# Designing a minibinder for a DUF5753 domain-containing protein

Target, a DUF5753 domain-containing protein: MRVMLHAHVDTESGNEAIRNGKMPQMMNSVMEQLKPEAAYFFPSMGRRSCMFIFDMQDSSQLPPVAETFFMELGAEVEIVPVMNADDLKKGLESLKTRG

Starting binder: SEEEKSIRKNIRYFERRARETKVDVKESRKNYEEAVAEYEEAGEDAEGAEKVRKTRTMWRVYLRAKNGKKRIAAFLKRLLQ

All structures and outcomes described here are computed predictions, and none has been measured.

## The two binder helices

Problem 1. In binder helix 1, Asn10 hydrogen-bonds to target Ser59, and Phe14 rests on target Leu62, Pro63 and Ala66. In helix 2, Leu79 touches target Met1. What follows from Asn10 to Asp, Phe14 to Tyr and Leu79 to Val?

Solution. Predicted affinity falls sharply, so the starting design stays. Asp10 keeps the Ser59 bond and adds one to the target's Ser60 backbone, but brings a negative charge near target Asp58. Tyr14 retains only Pro63, while Val79 still reaches Met1. Repulsion and poorer packing may both contribute.

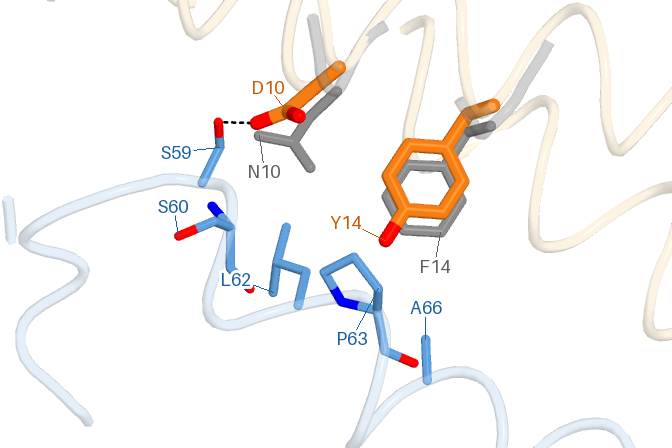
Asn10 to Asp and Phe14 to Tyr near target Ser59, Leu62 and Pro63, with old side chains gray, new ones orange and target residues blue. Here and below, any dashes link polar atoms that lie close in one sampled model; the text counts only contacts that most of the models share.

Problem 2. Binder Thr57, in helix 2, hydrogen-bonds to target Glu12. What does Thr57 to His do?

Solution. Predicted affinity holds about level, and the substitution is not kept. Histidine bonds to both target Asp10 and Glu12, but binder Arg60 loses its salt bridge to Asp10 and binder Arg53 its packing against Glu12. The gains and losses probably cancel.

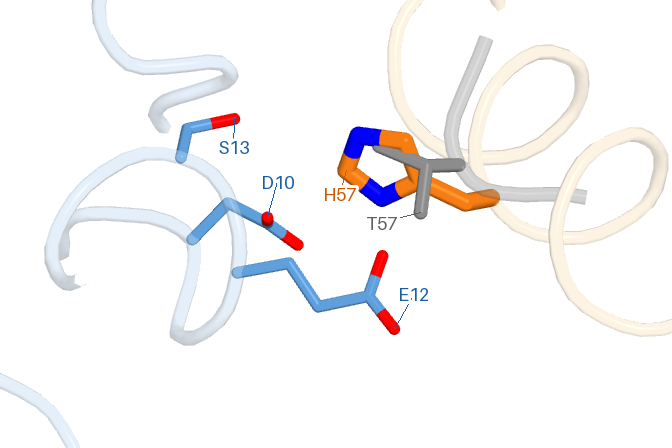
Thr57 to His beside target Asp10, Glu12 and Ser13.

Problem 3. Binder Tyr62, in helix 2, lies against target Met71. How does Tyr62 to Phe fare?

Solution. It is expected to make little difference, and tyrosine stays. Phenylalanine meets Met71 too, suggesting that the ring makes this contact without needing the hydroxyl.

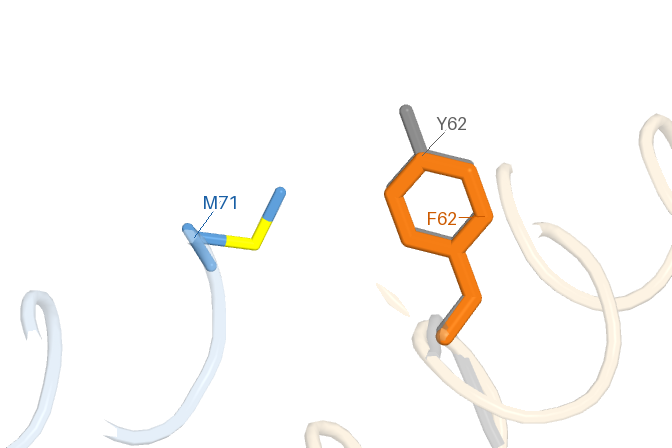
Tyr62 to Phe beside target Met71.

Problem 4. Binder Gly68, in helix 2, just grazes target Phe70. What is the effect of Gly68 to Trp?

Solution. The predicted loss is large, and glycine is retained. The variant cannot be placed reliably on the target, so its contacts are unknown. Having no side chain, glycine probably lets the helix approach more closely than a bulky indole allows.

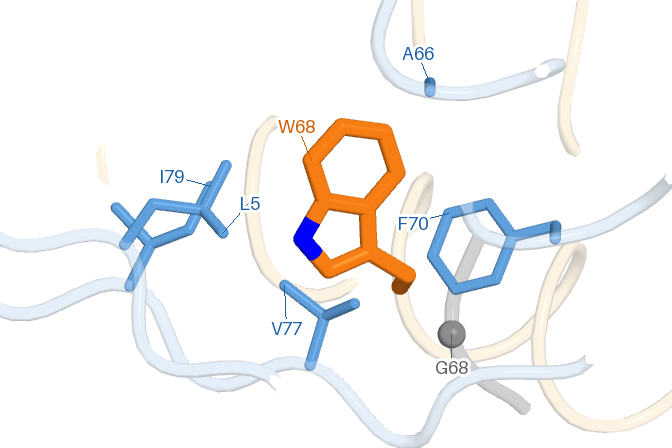
Gly68 to Trp with target Phe70, Val77 and Ile79.

Problem 5. In binder helix 1, Ser6 hydrogen-bonds to target Asp58 and Ile7 brushes target Ser59. In helix 2, Arg53 forms a salt bridge with target Glu12. What happens with Ser6 to Lys, Ile7 to Asp and Arg53 to Thr?

Solution. The set is expected to hurt badly and is dropped. No dependable bound arrangement emerges. Removing a salt bridge and adding an acid in the neighborhood of Asp58 are plausible causes, but the trial cannot separate them from the change at position 6.

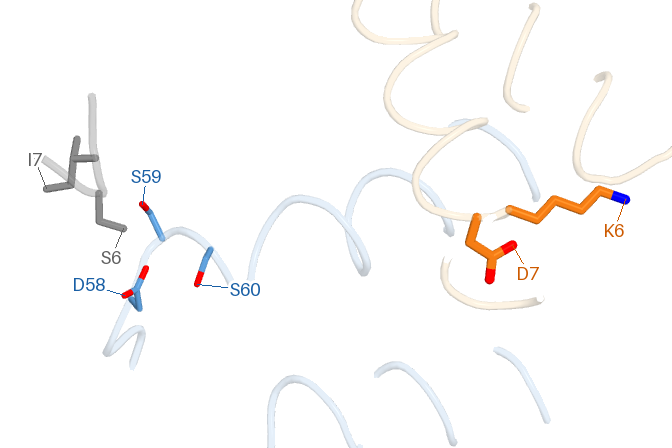
Ile7 to Asp and Ser6 to Lys, overlaid on the earlier design's pose, near target Asp58, Ser59 and Ser60.

Problem 6. Binder Tyr13, in helix 1, touches target Pro63 and hydrogen-bonds to target Glu67. In helix 2, Thr57 bonds to target Glu12, and Phe75 covers target Val3, Met56, Ile79, Val80 and Pro81. What comes of Tyr13 to Val, Thr57 to Asn and Phe75 to Ile?

Solution. Predicted affinity hardly moves, and none is carried forward. Val13 keeps only Pro63, Asn57 bonds to Glu12, and Ile75 scarcely reaches Ile79. Binder Ser6 switches from target Asp58 to Ser59, while binder Asn10 adds contacts with target Ser59 and Pro63. These shifts may compensate, but they do not clearly explain why losing so much packing is tolerated.

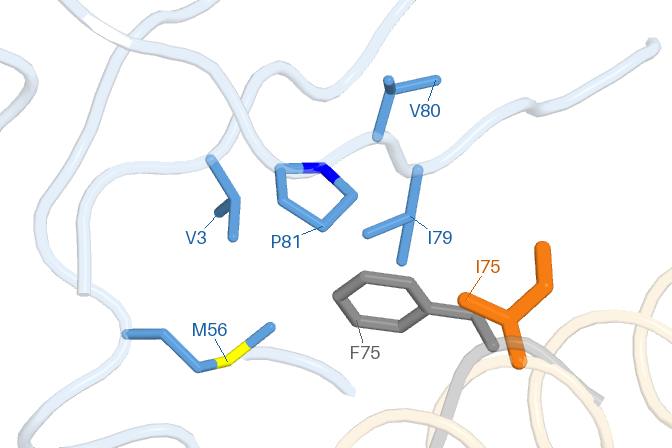
Phe75 to Ile with target Val3, Met56, Ile79, Val80 and Pro81.

Problem 7. Binder Asn10 bonds to target Ser59, binder Phe14 sits on target Leu62, Pro63 and Ala66, and Arg56 of binder helix 2 skims target Glu12. How do Asn10 to Ile, Phe14 to Tyr and Arg56 to Ser perform together?

Solution. They bring a large predicted loss and are discarded. The position of the binder becomes uncertain. Isoleucine cannot make asparagine's side-chain hydrogen bond, and tyrosine's hydroxyl may suit the nonpolar patch poorly. Tyr14 also appears in the first trial, but there too position 10 changes, so neither can be singled out.

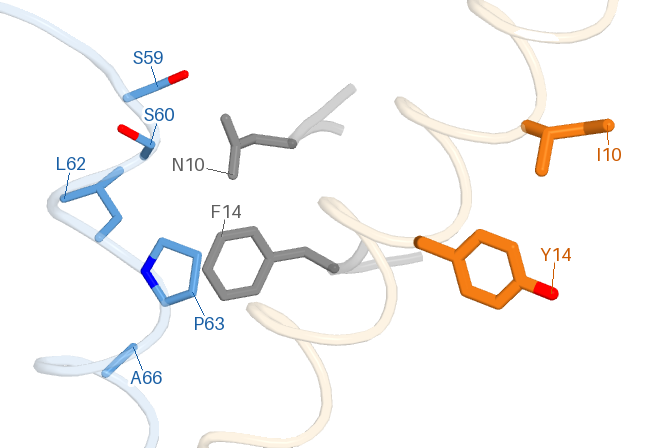
Phe14 to Tyr and Asn10 to Ile, overlaid on the earlier design's pose, near target Ser59, Leu62, Pro63 and Ala66.

## Around target Glu12, Glu67 and Phe70

Problem 8. Binder Ile7 lightly touches target Ser59, Arg17 of binder helix 1 forms a salt bridge with target Glu67, and binder Thr57 bonds to target Glu12. What results from Ile7 to Leu, Arg17 to Gln and Thr57 to Asn?

Solution. Predicted affinity rises, and this becomes the best design so far. Leu7 remains peripheral, Gln17 gives up the salt bridge, and Asn57 bonds to both target Asp10 and Glu12. Binder Val61 now meets target Asp10, and binder Leu76 meets target Ser59, although binder Arg53, Arg60 and Tyr62 lose contacts. With changes this mixed, the source of the gain is unclear.

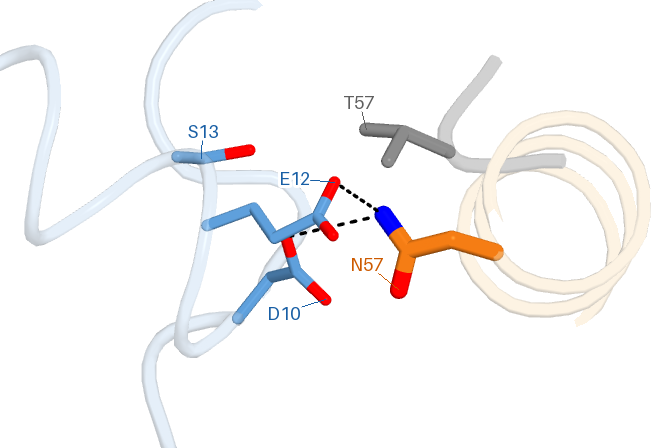
Thr57 to Asn beside target Asp10, Glu12 and Ser13.

Problem 9. In the best design so far, Lys69 of helix 2 leans on target Phe70. What does Lys69 to Tyr do?

Solution. This substitution is expected to help, and it is kept. Tyr69 hydrogen-bonds to target Glu67 and lies against Glu67, Phe70 and Met71, while binder Phe75 picks up target Val3. Tyrosine likely suits this mixed surface because its ring covers nonpolar side chains while its hydroxyl engages the acid.

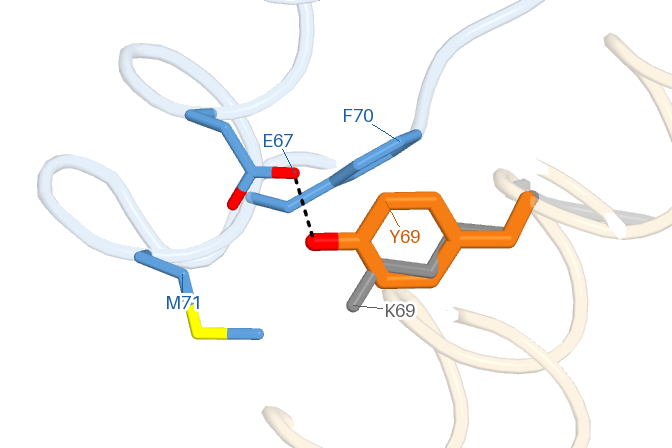
Lys69 to Tyr with target Glu67, Phe70 and Met71.

Problem 10. Binder Tyr13 contacts target Pro63 and Glu67. In binder helix 2, Gly68 lies at the edge of target Phe70, and Leu76 rests on target Ser59 and Leu62. What follows from Tyr13 to Lys, Gly68 to Ile and Leu76 to Trp?

Solution. Predicted affinity drops steeply, and the set is rejected. The modelled complex is too uncertain to read contacts from. Crowding at position 68 would fit the earlier result with tryptophan there, though the other substitutions could also matter.

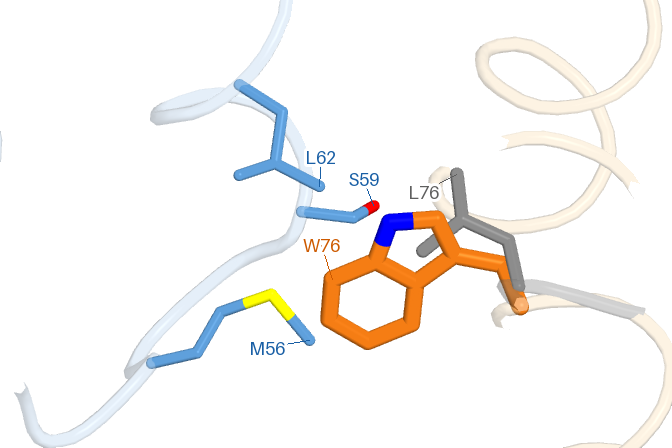
Leu76 to Trp, overlaid on the earlier design's pose, near target Met56, Ser59 and Leu62.

Problem 11. Binder Asn57 hydrogen-bonds to target Asp10 and Glu12. What happens on reverting Asn57 to Thr?

Solution. Predicted affinity is essentially unchanged, so Asn57 stays. Threonine bonds only to Glu12, and binder Arg71 loses its bond to the backbone of target Val77. In exchange, binder Arg53 settles against Glu12, and binder Arg60 and Arg64 gain salt bridges to target Asp10 and Glu76, respectively. This apparently even trade suggests that Asn57 alone does not explain the gain in trial 8.

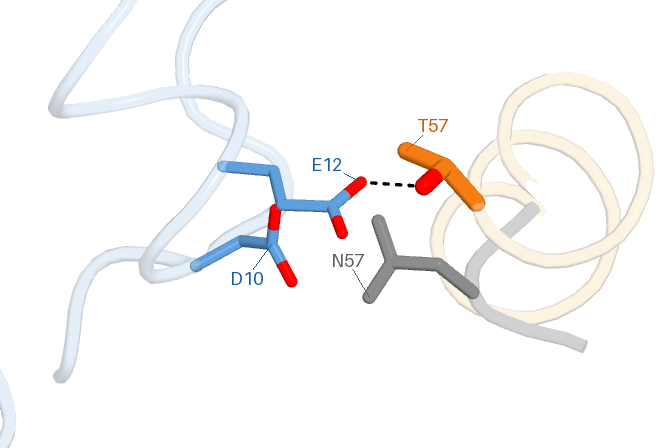
Asn57 to Thr beside target Asp10 and Glu12.

Problem 12. Binder Gly68 makes only glancing contact with target Phe70. How does Gly68 to Tyr fare?

Solution. It is expected to hurt severely, and glycine remains. No trustworthy placement of the binder is found. As with tryptophan, the likely cause is too little room between helix 2 and the target for a large side chain.

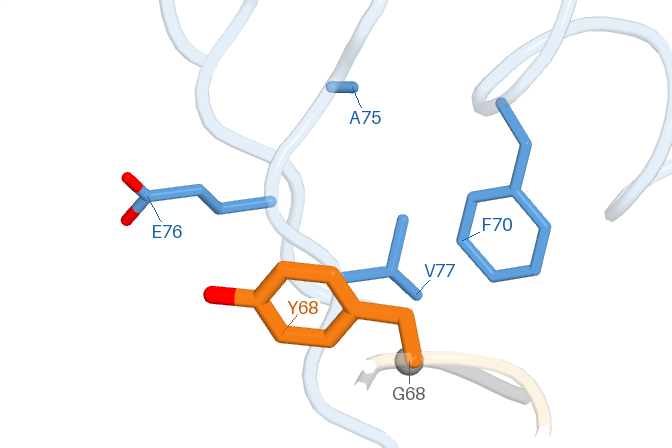
Gly68 to Tyr with target Phe70, Ala75, Glu76 and Val77.

Problem 13. Binder Gln17 hardly reaches target Glu67, binder Asn57 bonds to target Asp10 and Glu12, and its helix 2 neighbor Met58 has no lasting contact with the target. What comes of Gln17 to Arg, Asn57 to Thr and Met58 to Lys?

Solution. The result is a predicted gain, and all three enter the best design so far. Arg17 restores the salt bridge to Glu67, Thr57 bonds to Glu12, and binder Arg60 again pairs with Asp10. Lys58 finds no regular partner. Since Thr57 alone is neutral, the gain plausibly involves Arg17, or the added positive charge of Lys58 near an acidic surface, but neither is isolated.

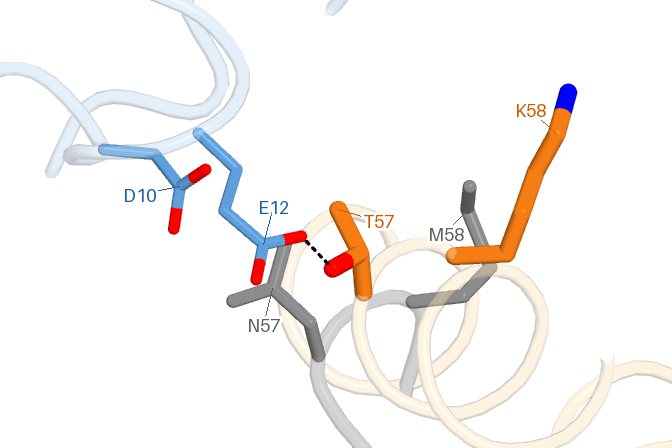
Asn57 to Thr and Met58 to Lys with target Asp10 and Glu12.

## The acidic patch at target Asp10 and the surface around Pro63

Problem 14. Thr21 of binder helix 1 grazes target Met71. Binder Arg60 and Arg64 both form salt bridges with target Asp10. Arg64 also bonds to the backbone of target Gly74, touches target Glu76 and sits near the like charge of target Arg47. What is the effect of Thr21 to Tyr, Arg60 to Lys and Arg64 to His?

Solution. A large predicted loss rules the set out. Lys60 keeps its salt bridge, whereas His64 bonds to Gly74 and Glu76 but loses Asp10. Tyr21 lies against Met71, while binder Tyr69 loses its packing on target Met71 and Glu67. The shorter, mostly neutral histidine may replace arginine poorly, and the two tyrosines may compete for space.

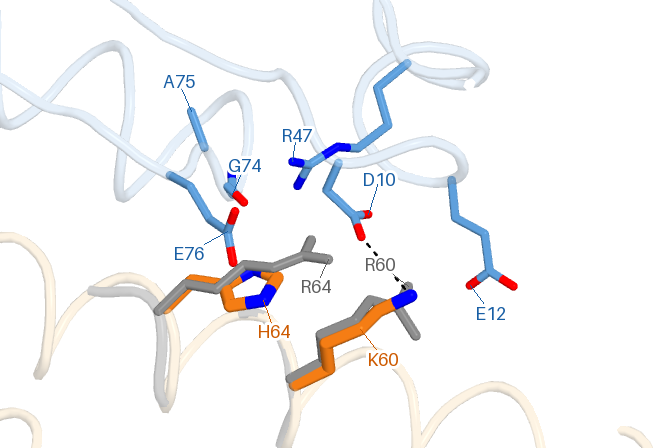
Arg64 to His and Arg60 to Lys near target Asp10, Arg47, Gly74 and Glu76.

Problem 15. Binder Phe14 covers target Leu62, Pro63 and Ala66, and binder Arg60 pairs with target Asp10. Binder Tyr69 engages target Glu67, Phe70 and Met71. What happens with Phe14 to Val, Arg60 to Ile and Tyr69 to Phe?

Solution. Predicted affinity falls, and the best design so far stands. Val14 and Ile60 make no consistent contact, and Phe69 still touches Glu67 and Phe70 but loses Met71 and the hydrogen bond. Each substitution removes an interaction, so the cost may be shared.

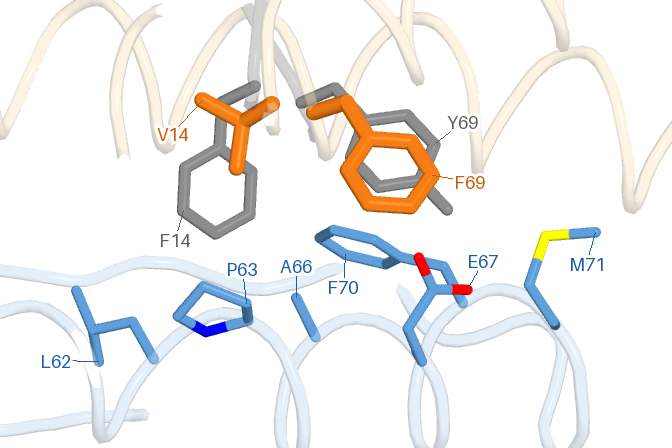
Tyr69 to Phe and Phe14 to Val near target Leu62, Pro63, Glu67 and Phe70.

Problem 16. Binder Asn10 now hydrogen-bonds to target Ser59 and Ser60. What does Asn10 to Leu do?

Solution. Leucine is expected to hurt and is not adopted. It touches target Ser59 and Pro63 without hydrogen bonds, while binder Ser6 loses target Asp58 and binder Leu76 loses Ser59. Leucine is close to asparagine in size, so the amide's bonds to the serines are probably what is missed.

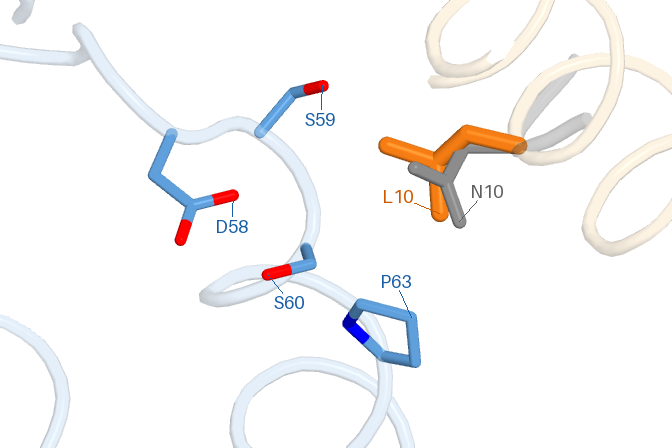
Asn10 to Leu with target Asp58, Ser59, Ser60 and Pro63.

Problem 17. Binder Phe14 rests on target Leu62, Pro63 and Ala66. How does Phe14 to Met fare?

Solution. Little changes in predicted affinity, and phenylalanine stays. Methionine reaches the same residues, which neither tyrosine nor valine does in its own trial. Nonpolar character and sufficient reach seem to matter more than an aromatic ring.

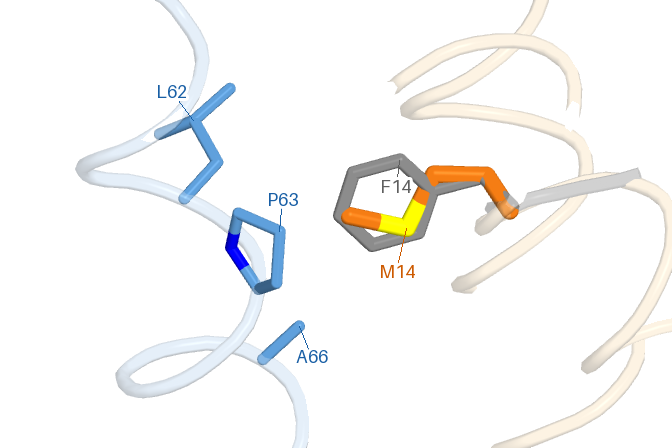
Phe14 to Met beside target Leu62, Pro63 and Ala66.

## The whole interface

The best design overall comes from trial 13, with a large predicted gain over the start. Its net substitutions are Ile7 to Leu, Met58 to Lys and Lys69 to Tyr, and its interface is modelled with confidence.

Final binder: SEEEKSLRKNIRYFERRARETKVDVKESRKNYEEAVAEYEEAGEDAEGAEKVRKTRTKWRVYLRAKNGYKRIAAFLKRLLQ

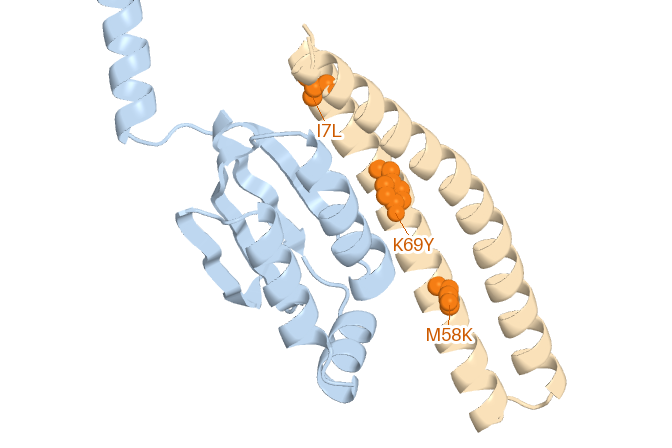
The final complex, with the target pale blue, the binder pale orange and side chains that differ from the start as orange spheres.

On binder helix 1, the predictions favor a neutral hydrogen-bonding Asn10 facing target Ser59 and Ser60, and a sizable nonpolar residue, Phe or Met, at position 14. Arg17 pairs with target Glu67, although its separate value is untested.

On helix 2, they favor Tyr69 against target Glu67, Phe70 and Met71, the only substitution to give a predicted gain alone. They also favor keeping Gly68 and, on the evidence of combined substitutions, positive side chains at 53, 60 and 64 facing target Asp10 and Glu12. Position 57 accepts Thr, Asn or His, and position 62 accepts Tyr or Phe. Phe75 covers a broad nonpolar patch, yet isoleucine is tolerated there in one combination.

The predictions argue most clearly against bulk at binder position 68 and leucine at 10. Less directly, they discourage an acid at 10, tyrosine or valine at 14, and histidine at 64.